# Shaping a helical minibinder against FrhD

Our target is FrhD from Methanosphaera, and the sequence we use may be just one domain of the protein. The site is a stretch of surface formed largely by loops, with contributions from helices and a strand. Nothing here is measured: every structure and every effect on binding is a prediction.

The target sequence: MSYNHENLIVGCGNILFGDDGFGPKVIEYMKENNVEIPGDTCLIDGGTSAPHYIFTLPQDKWKNIIIIDIALLNKKPGTIEVLNLNQVKEEDRYMDIHGISATYPLHDLEDRINIQIVGCQPENVPQDMDLELTETLNASIPEAVEITIKLLNKMLK

The starting design, an 88-residue minibinder: DDDEFIEELFENIEEEIDDFEDRIDDLRERGHPDANYLTDAIRVLIDDFDVFKDNLDHLSYEEILAVFEDFEKQIEAIKEVIDEAEDR

Co-folded model of the target and the binder:
């Protein structure tokens, strides 16, 4: 079964709308470049709907979850921060749309599962279809991977 | 040819969406707790598919295939949730 792992790295967002595709693009990058992933870890391109359904499926084995997404950080575009669920602002519409809001019942999982978010400040999320990340966010992908792997190593200790 | 292949891909996705809608309706009539999440997920998928269809003339063949690959991933994720929900 695809859920028989202890750790999950999931990229969230919508590739149809510019920088909202960041999470999925990071996952794609990690797979295409054969990035070494520590531990018993699954990489999932969660898209726009899969993160809800991944989190609602049987979760007996999950110990650690890293969510990669864009976030309203009030920082320069491309800035990456590691957040926990308590740091996700109520008004962060990207996290809310992707089901990672402060009011989403993921908080019920915090006692059993360590959940951390690698959030990147977007530059442009257009209303019209755009399959490309901005140059700024595309350039941030290697850093996002580095931060994610360092974070996972810390969580595994 | 490329046009026929793309048309087949569209038809396959449309058939999957129709199947999912029926199965989600069944889960809702049963009162399954995942039915609301699945309803929201399928609505996003349908809306995104409509945006994709409206923009085909602006995409290269390679871009069209990449977007289809993404839809297949989203469809597989939704299908896994539906399959799990039906087993319970």
């Amino acid at each position: 079964m695809s859920y028989n792992h202890e750790n999950l790295i999931v990229g969230c967002g919508n590739i149809l709308f510019g920088d909202d595709g960041f999470g999925p693009k990071v996952i794609e990058y990690m797979k295409e470049n054969n990035v070494e992933i520590p531990g018993d870890t699954c990489l999932i391109d969660g898209g726009t709907s899969a993160p809800h359904y991944i989190f609602t499926l049987p979760q007996d084995k999950w110990k650690n979850i890293i969510i990669i997404d864009i976030a309203l950080l009030n920082k320069k575009p491309g800035t990456i921060e590691v957040l926990n669920l308590n740091q996700v602002k109520e008004e962060d519409r990207y996290m809310d749309i992707h089901g990672i809001s402060a009011t989403y019942p993921l908080h019920d999982l915090e006692d059993r599962i360590n959940i951390q978010i690698v959030g990147c400040q977007p530059e442009n999320v257009p209303q019209d279809m755009d399959l490309e990340l901005t140059e700024t966010l595309n350039a941030s992908i290697p850093e996002a991977v580095e931060i994610t792997i360092k974070l996972l190593n810390k969580m595994l200790k | 040819d490329d046009d026929e292949f793309i048309e087949e891909l569209f038809e396959n996705i449309e058939e999957e969406i129709d199947d999912f809608e029926d199965r989600i309706d069944d889960l809702r009539e049963r009162g399954h707790p995942d039915a609301n999440y699945l309803t929201d997920a399928i609505r996003v998928l349908i809306d995104d598919f409509d945006v994709f269809k409206d923009n085909l003339d602006h995409l290269s063949y390679e871009e069209i295939l990449a977007v289809f690959e993404d839809f297949e991933k989203q469809i597989e994720a939704i299908k896994e949730v539906i399959d799990e929900a039906e087993d319970r």

The binder presents its second and third helices to the site, which runs from the target's Met129 and Leu131, past Asn14 and Asp45, to His52 and Leu57. Each design puts one mutation into the running best binder and is compared with it.

## 1. D70K

We begin on the binder's third helix. Asp70 rests against the target's Ile15, close to the like charge of its Asp45. Our calculations indicate that D70K favors complex formation, so it becomes the running best.

The lysine keeps the Ile15 contact and forms a salt bridge with Asp45, replacing the one made by the binder's Lys73. Turning repulsion into attraction is the likely benefit, though other contacts shift too: the binder's Asp40, for instance, now meets the target's His52.

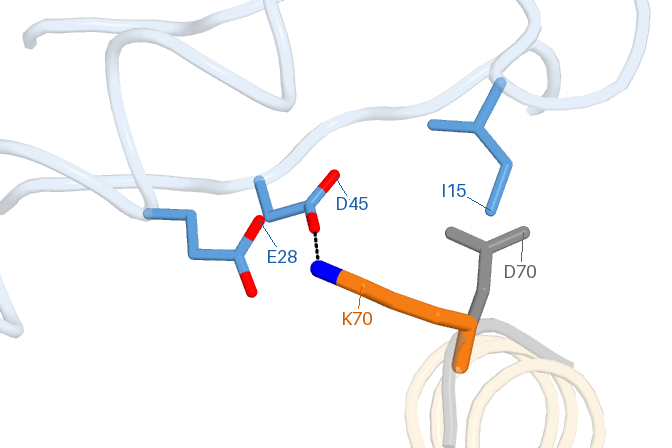
D70K beside the target's Ile15, Glu28 and Asp45, with the old side chain gray, the new one orange and target residues blue. Dashes in these pictures mark polar contacts in a single prediction; the discussion ignores those that don't recur across predictions.

## 2. D40G

Now take that Asp40, on the second helix, lying against the target's His52. Judged against the running best, the D40G variant's predicted hold on the target is far looser.

The model cannot place this binder with confidence. Glycine removes the side chain and tends to destabilize helices, and either effect could be responsible.

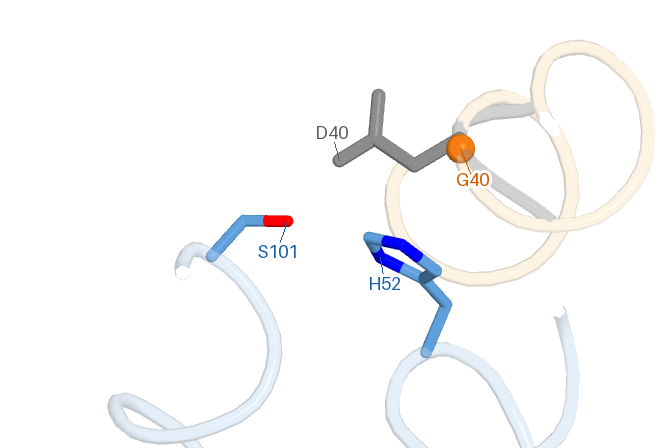
D40G, laid onto the earlier design's pose, near the target's His52 and Ser101.

## 3. D48N

Further along that helix, the binder's Asp48 hydrogen-bonds to the target's Asn14 and Thr48. For the D48N variant, predicted binding deteriorates sharply.

Yet asparagine keeps those hydrogen bonds, and elsewhere contacts are both gained and lost, so the contacts do not explain the drop. Perhaps these polar partners need the stronger bonds that a charged carboxylate can accept.

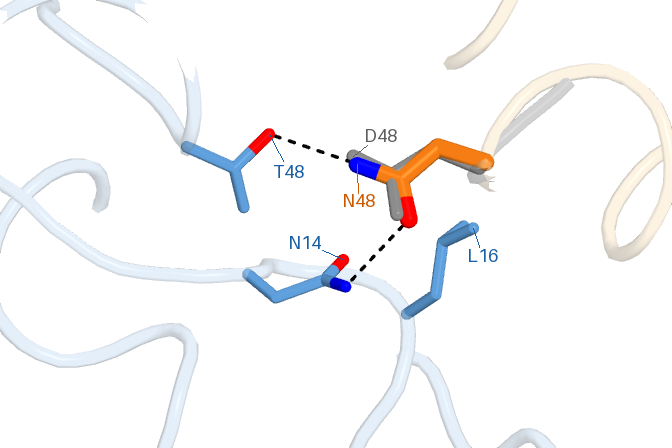
D48N with the target's Asn14, Leu16 and Thr48.

## 4. L59A

In the loop between the two helices, the binder's Leu59 nestles against the target's Met129 and Leu131. Applied to the running best, L59A disfavors binding in the model.

Alanine only grazes those residues. A methyl group is probably too short to cover this hydrophobic patch.

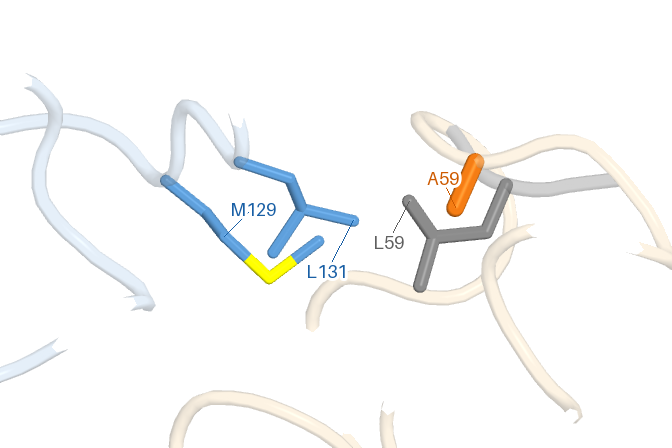
L59A next to the target's Met129 and Leu131.

## 5. V51R

Back on the second helix, the binder's Val51 sits among the target's Leu16, Phe17 and Met129. The calculation for V51R suggests much poorer binding.

Of those partners, arginine retains only Phe17. A long, charged side chain seems badly suited to a greasy niche that compact valine fills.

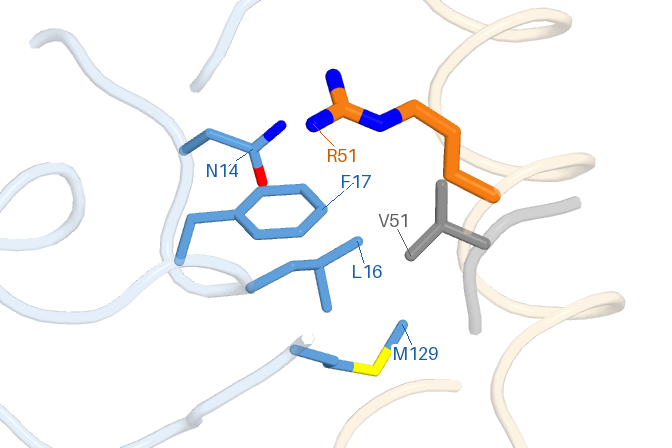
V51R amid the target's Asn14, Leu16, Phe17 and Met129.

## 6. Q74Y

On the third helix, the binder's Gln74 hydrogen-bonds to the backbone of the target's Asp45. The model's output for Q74Y is improved binding, and we carry it forward with D70K as the running best.

Tyrosine also hydrogen-bonds to Asp45, and it lies against both that residue and the target's Gly47. Glycine leaves the backbone exposed, so a flat ring can plausibly settle there and bury more surface. The binder's Val44 also picks up the target's Ser49.

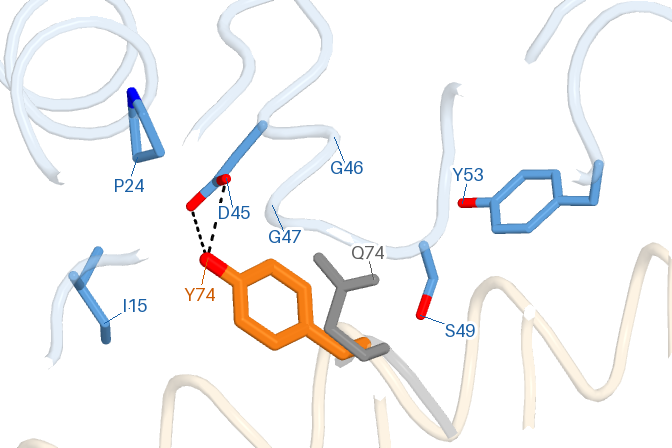
Q74Y with nearby target residues, including Asp45, Gly46 and Gly47.

## 7. E84N

Toward the end of the third helix, the binder's Glu84 leans on the target's Met1 and Leu57. Our calculations indicate that E84N is roughly neutral toward complex formation, and we keep glutamate.

The shorter asparagine just brushes the target's Met1 and Pro58. Packing at this edge apparently contributes little.

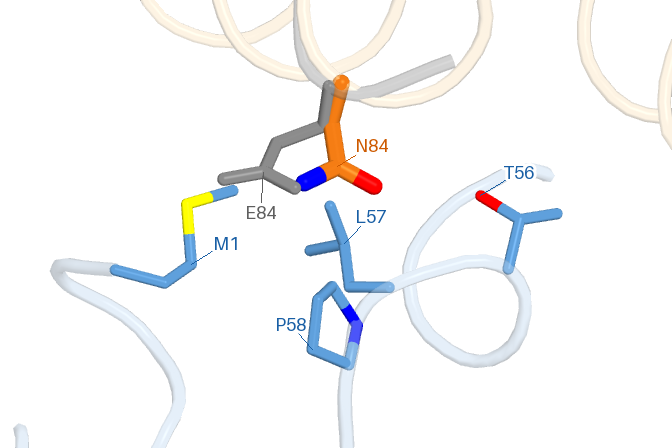
E84N near the target's Met1, Thr56, Leu57 and Pro58.

## 8. F52S

The binder's Phe52, on the second helix, makes only glancing contact with the target's Leu16 and Met129. Judged against the running best, the F52S variant's computed grip is far weaker.

No reliable bound arrangement emerges. Such light contacts hardly account for that, so the ring may instead support the binder's own core, holding its helices in position.

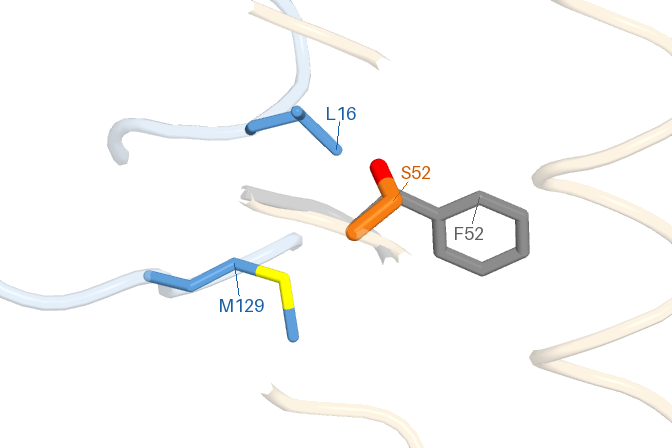
F52S, superimposed on the earlier design's pose, by the target's Leu16 and Met129.

## 9. A66D

The binder's Ala66, on the third helix, has no lasting contact with the target. For the A66D variant, predicted binding persists essentially unchanged, and the running best stands.

Aspartate stays clear of the target too, which probably explains the tolerance. The binder's Lys70 gains a salt bridge with the target's Glu28, with no evident net benefit.

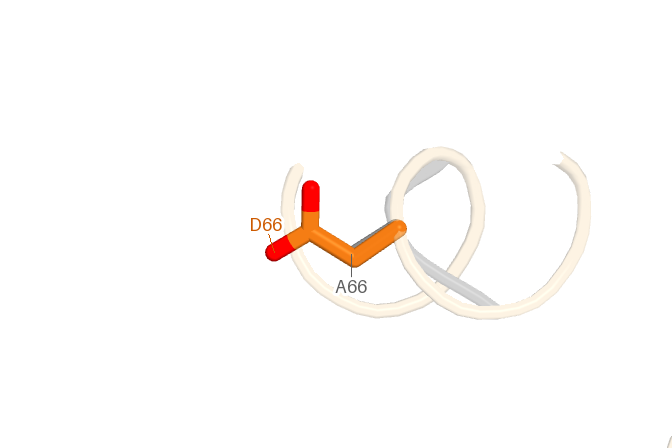
A66D, with no target residue close enough to be drawn.

## 10. E80G

On the same helix, the binder's Glu80 hydrogen-bonds to the target's Ser2. Applied to the running best, E80G is about neutral for predicted binding, and is not kept.

Glycine makes no persistent contact. A hydrogen bond to the target's chain end, which may be mobile and exposed to water, is evidently dispensable.

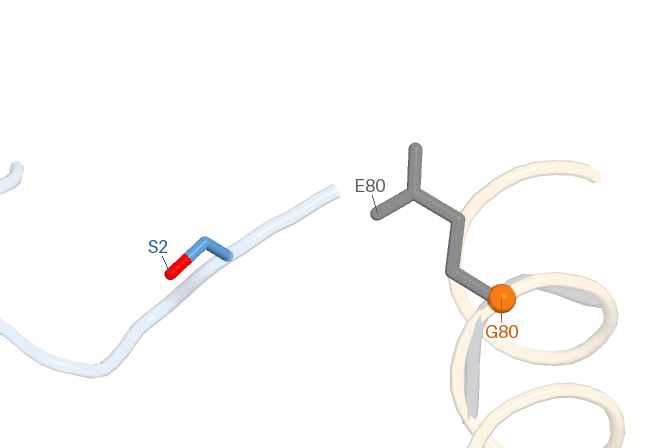
E80G opposite the target's Ser2.

## 11. Y37F

The binder's Tyr37, on the second helix, rests on the target's Thr56. Evaluating Y37F suggests much the same computed binding, so tyrosine stays.

Phenylalanine keeps Thr56 and also reaches the target's Tyr104. The hydroxyl appears unnecessary, and the added contact brings no clear gain.

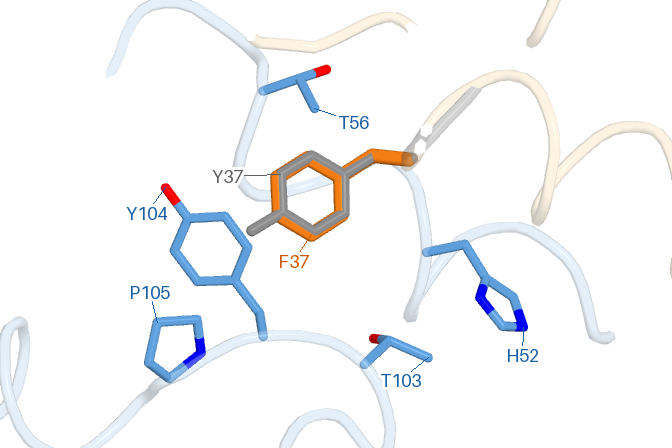
Y37F among the target's His52, Thr56, Thr103, Tyr104 and Pro105.

## 12. Y74D

We return to the binder's Tyr74, hydrogen-bonded to the target's Asp45 and lying over Asp45 and Gly47. The model's output for Y74D is severely impaired binding.

Aspartate finds no stable partner, and contacts rearrange elsewhere, with the binder's Leu59 losing the target's Leu131. We have removed the ring and put a negative charge near Asp45; both probably hurt.

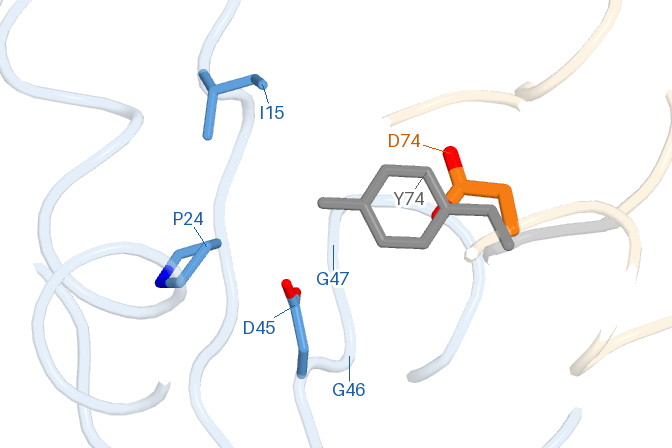
Y74D with the target's Ile15, Pro24, Asp45, Gly46 and Gly47.

## 13. Y74R

Start again from Tyr74, with its hold on the target's Asp45 and Gly47. Our calculations indicate that Y74R strongly disfavors complex formation.

Arginine forms no salt bridge with Asp45 and instead hydrogen-bonds to the target's Thr48 and Ser49. Taking glutamine, aspartate and arginine together, we infer that this spot rewards tyrosine's flat, hydrogen-bonding ring more than either charge.

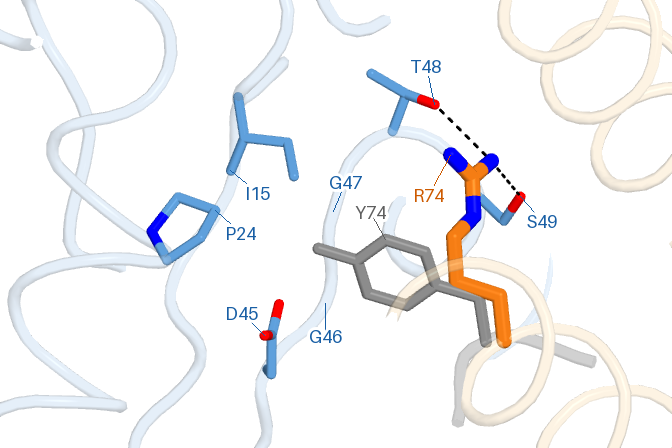
Y74R with nearby target residues, including Asp45, Gly47, Thr48 and Ser49.

## 14. I78A

One helical turn along, the binder's Ile78 presses against the target's Tyr53. Judged against the running best, the I78A variant's modelled hold is looser.

Alanine loses that contact, and the binder's Ala41 and Val44 both let go of the target's Ser49. Isoleucine's bulk likely covers the aromatic ring while helping to seat the neighboring helix.

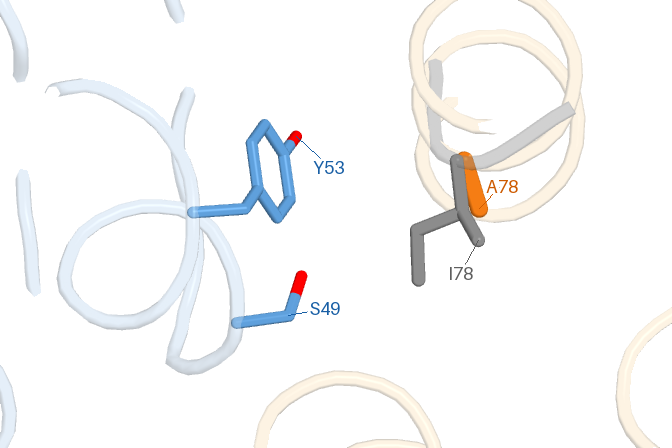
I78A beside the target's Ser49 and Tyr53.

## 15. L38I

The binder's Leu38, on the second helix, only skims the target's Tyr53 and Thr56. For the L38I variant, predicted binding stays about the same, and we retain leucine.

Isoleucine just grazes Thr56, while the binder's Tyr37 gains a hydrogen bond to the backbone of the target's Thr103. Exchanging similar hydrophobic side chains at this margin seems to matter little.

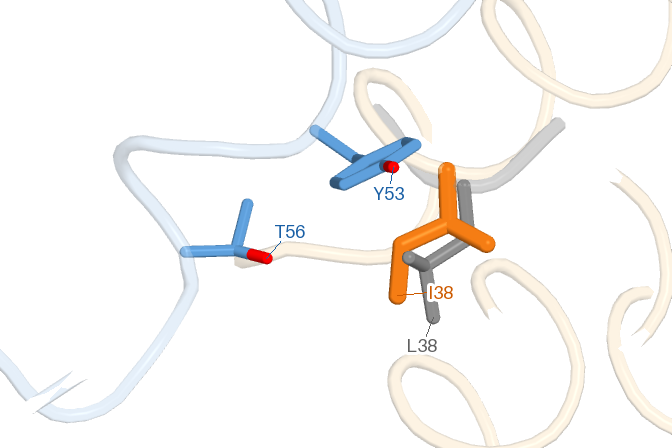
L38I near the target's Tyr53 and Thr56.

## What FrhD wants from a binder

The best design overall is design 6, carrying D70K and Q74Y. It is predicted to bind far better than the start, with a confidently modelled interface.

Its sequence: DDDEFIEELFENIEEEIDDFEDRIDDLRERGHPDANYLTDAIRVLIDDFDVFKDNLDHLSYEEILAVFEKFEKYIEAIKEVIDEAEDR

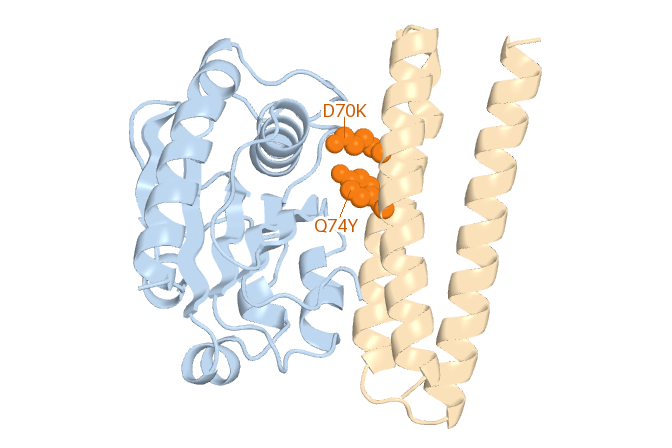
The whole final complex, with the target pale blue, the binder pale orange and the side chains that differ from the start as orange spheres.

Around the target's Asp45, the predictions favor a positive side chain at binder position 70 and a hydrogen-bonding aromatic ring at 74. Facing the target's Asn14 and Thr48, they prefer aspartate to its amide at binder position 48.

They also favor hydrophobic coverage on both flanks. The binder's Val51 and Leu59 serve the patch formed by the target's Leu16, Phe17, Met129 and Leu131, while the binder's Ile78 covers the target's Tyr53. The binder's Asp40 and Phe52 are worth keeping, possibly in part for its own fold.

Binder positions 37, 38, 66, 80 and 84 tolerate the mutations tried. What the predictions discourage is aspartate at 70, either charge at 74, arginine at 51, glycine at 40, and trimming the hydrophobic side chains at 52, 59 and 78.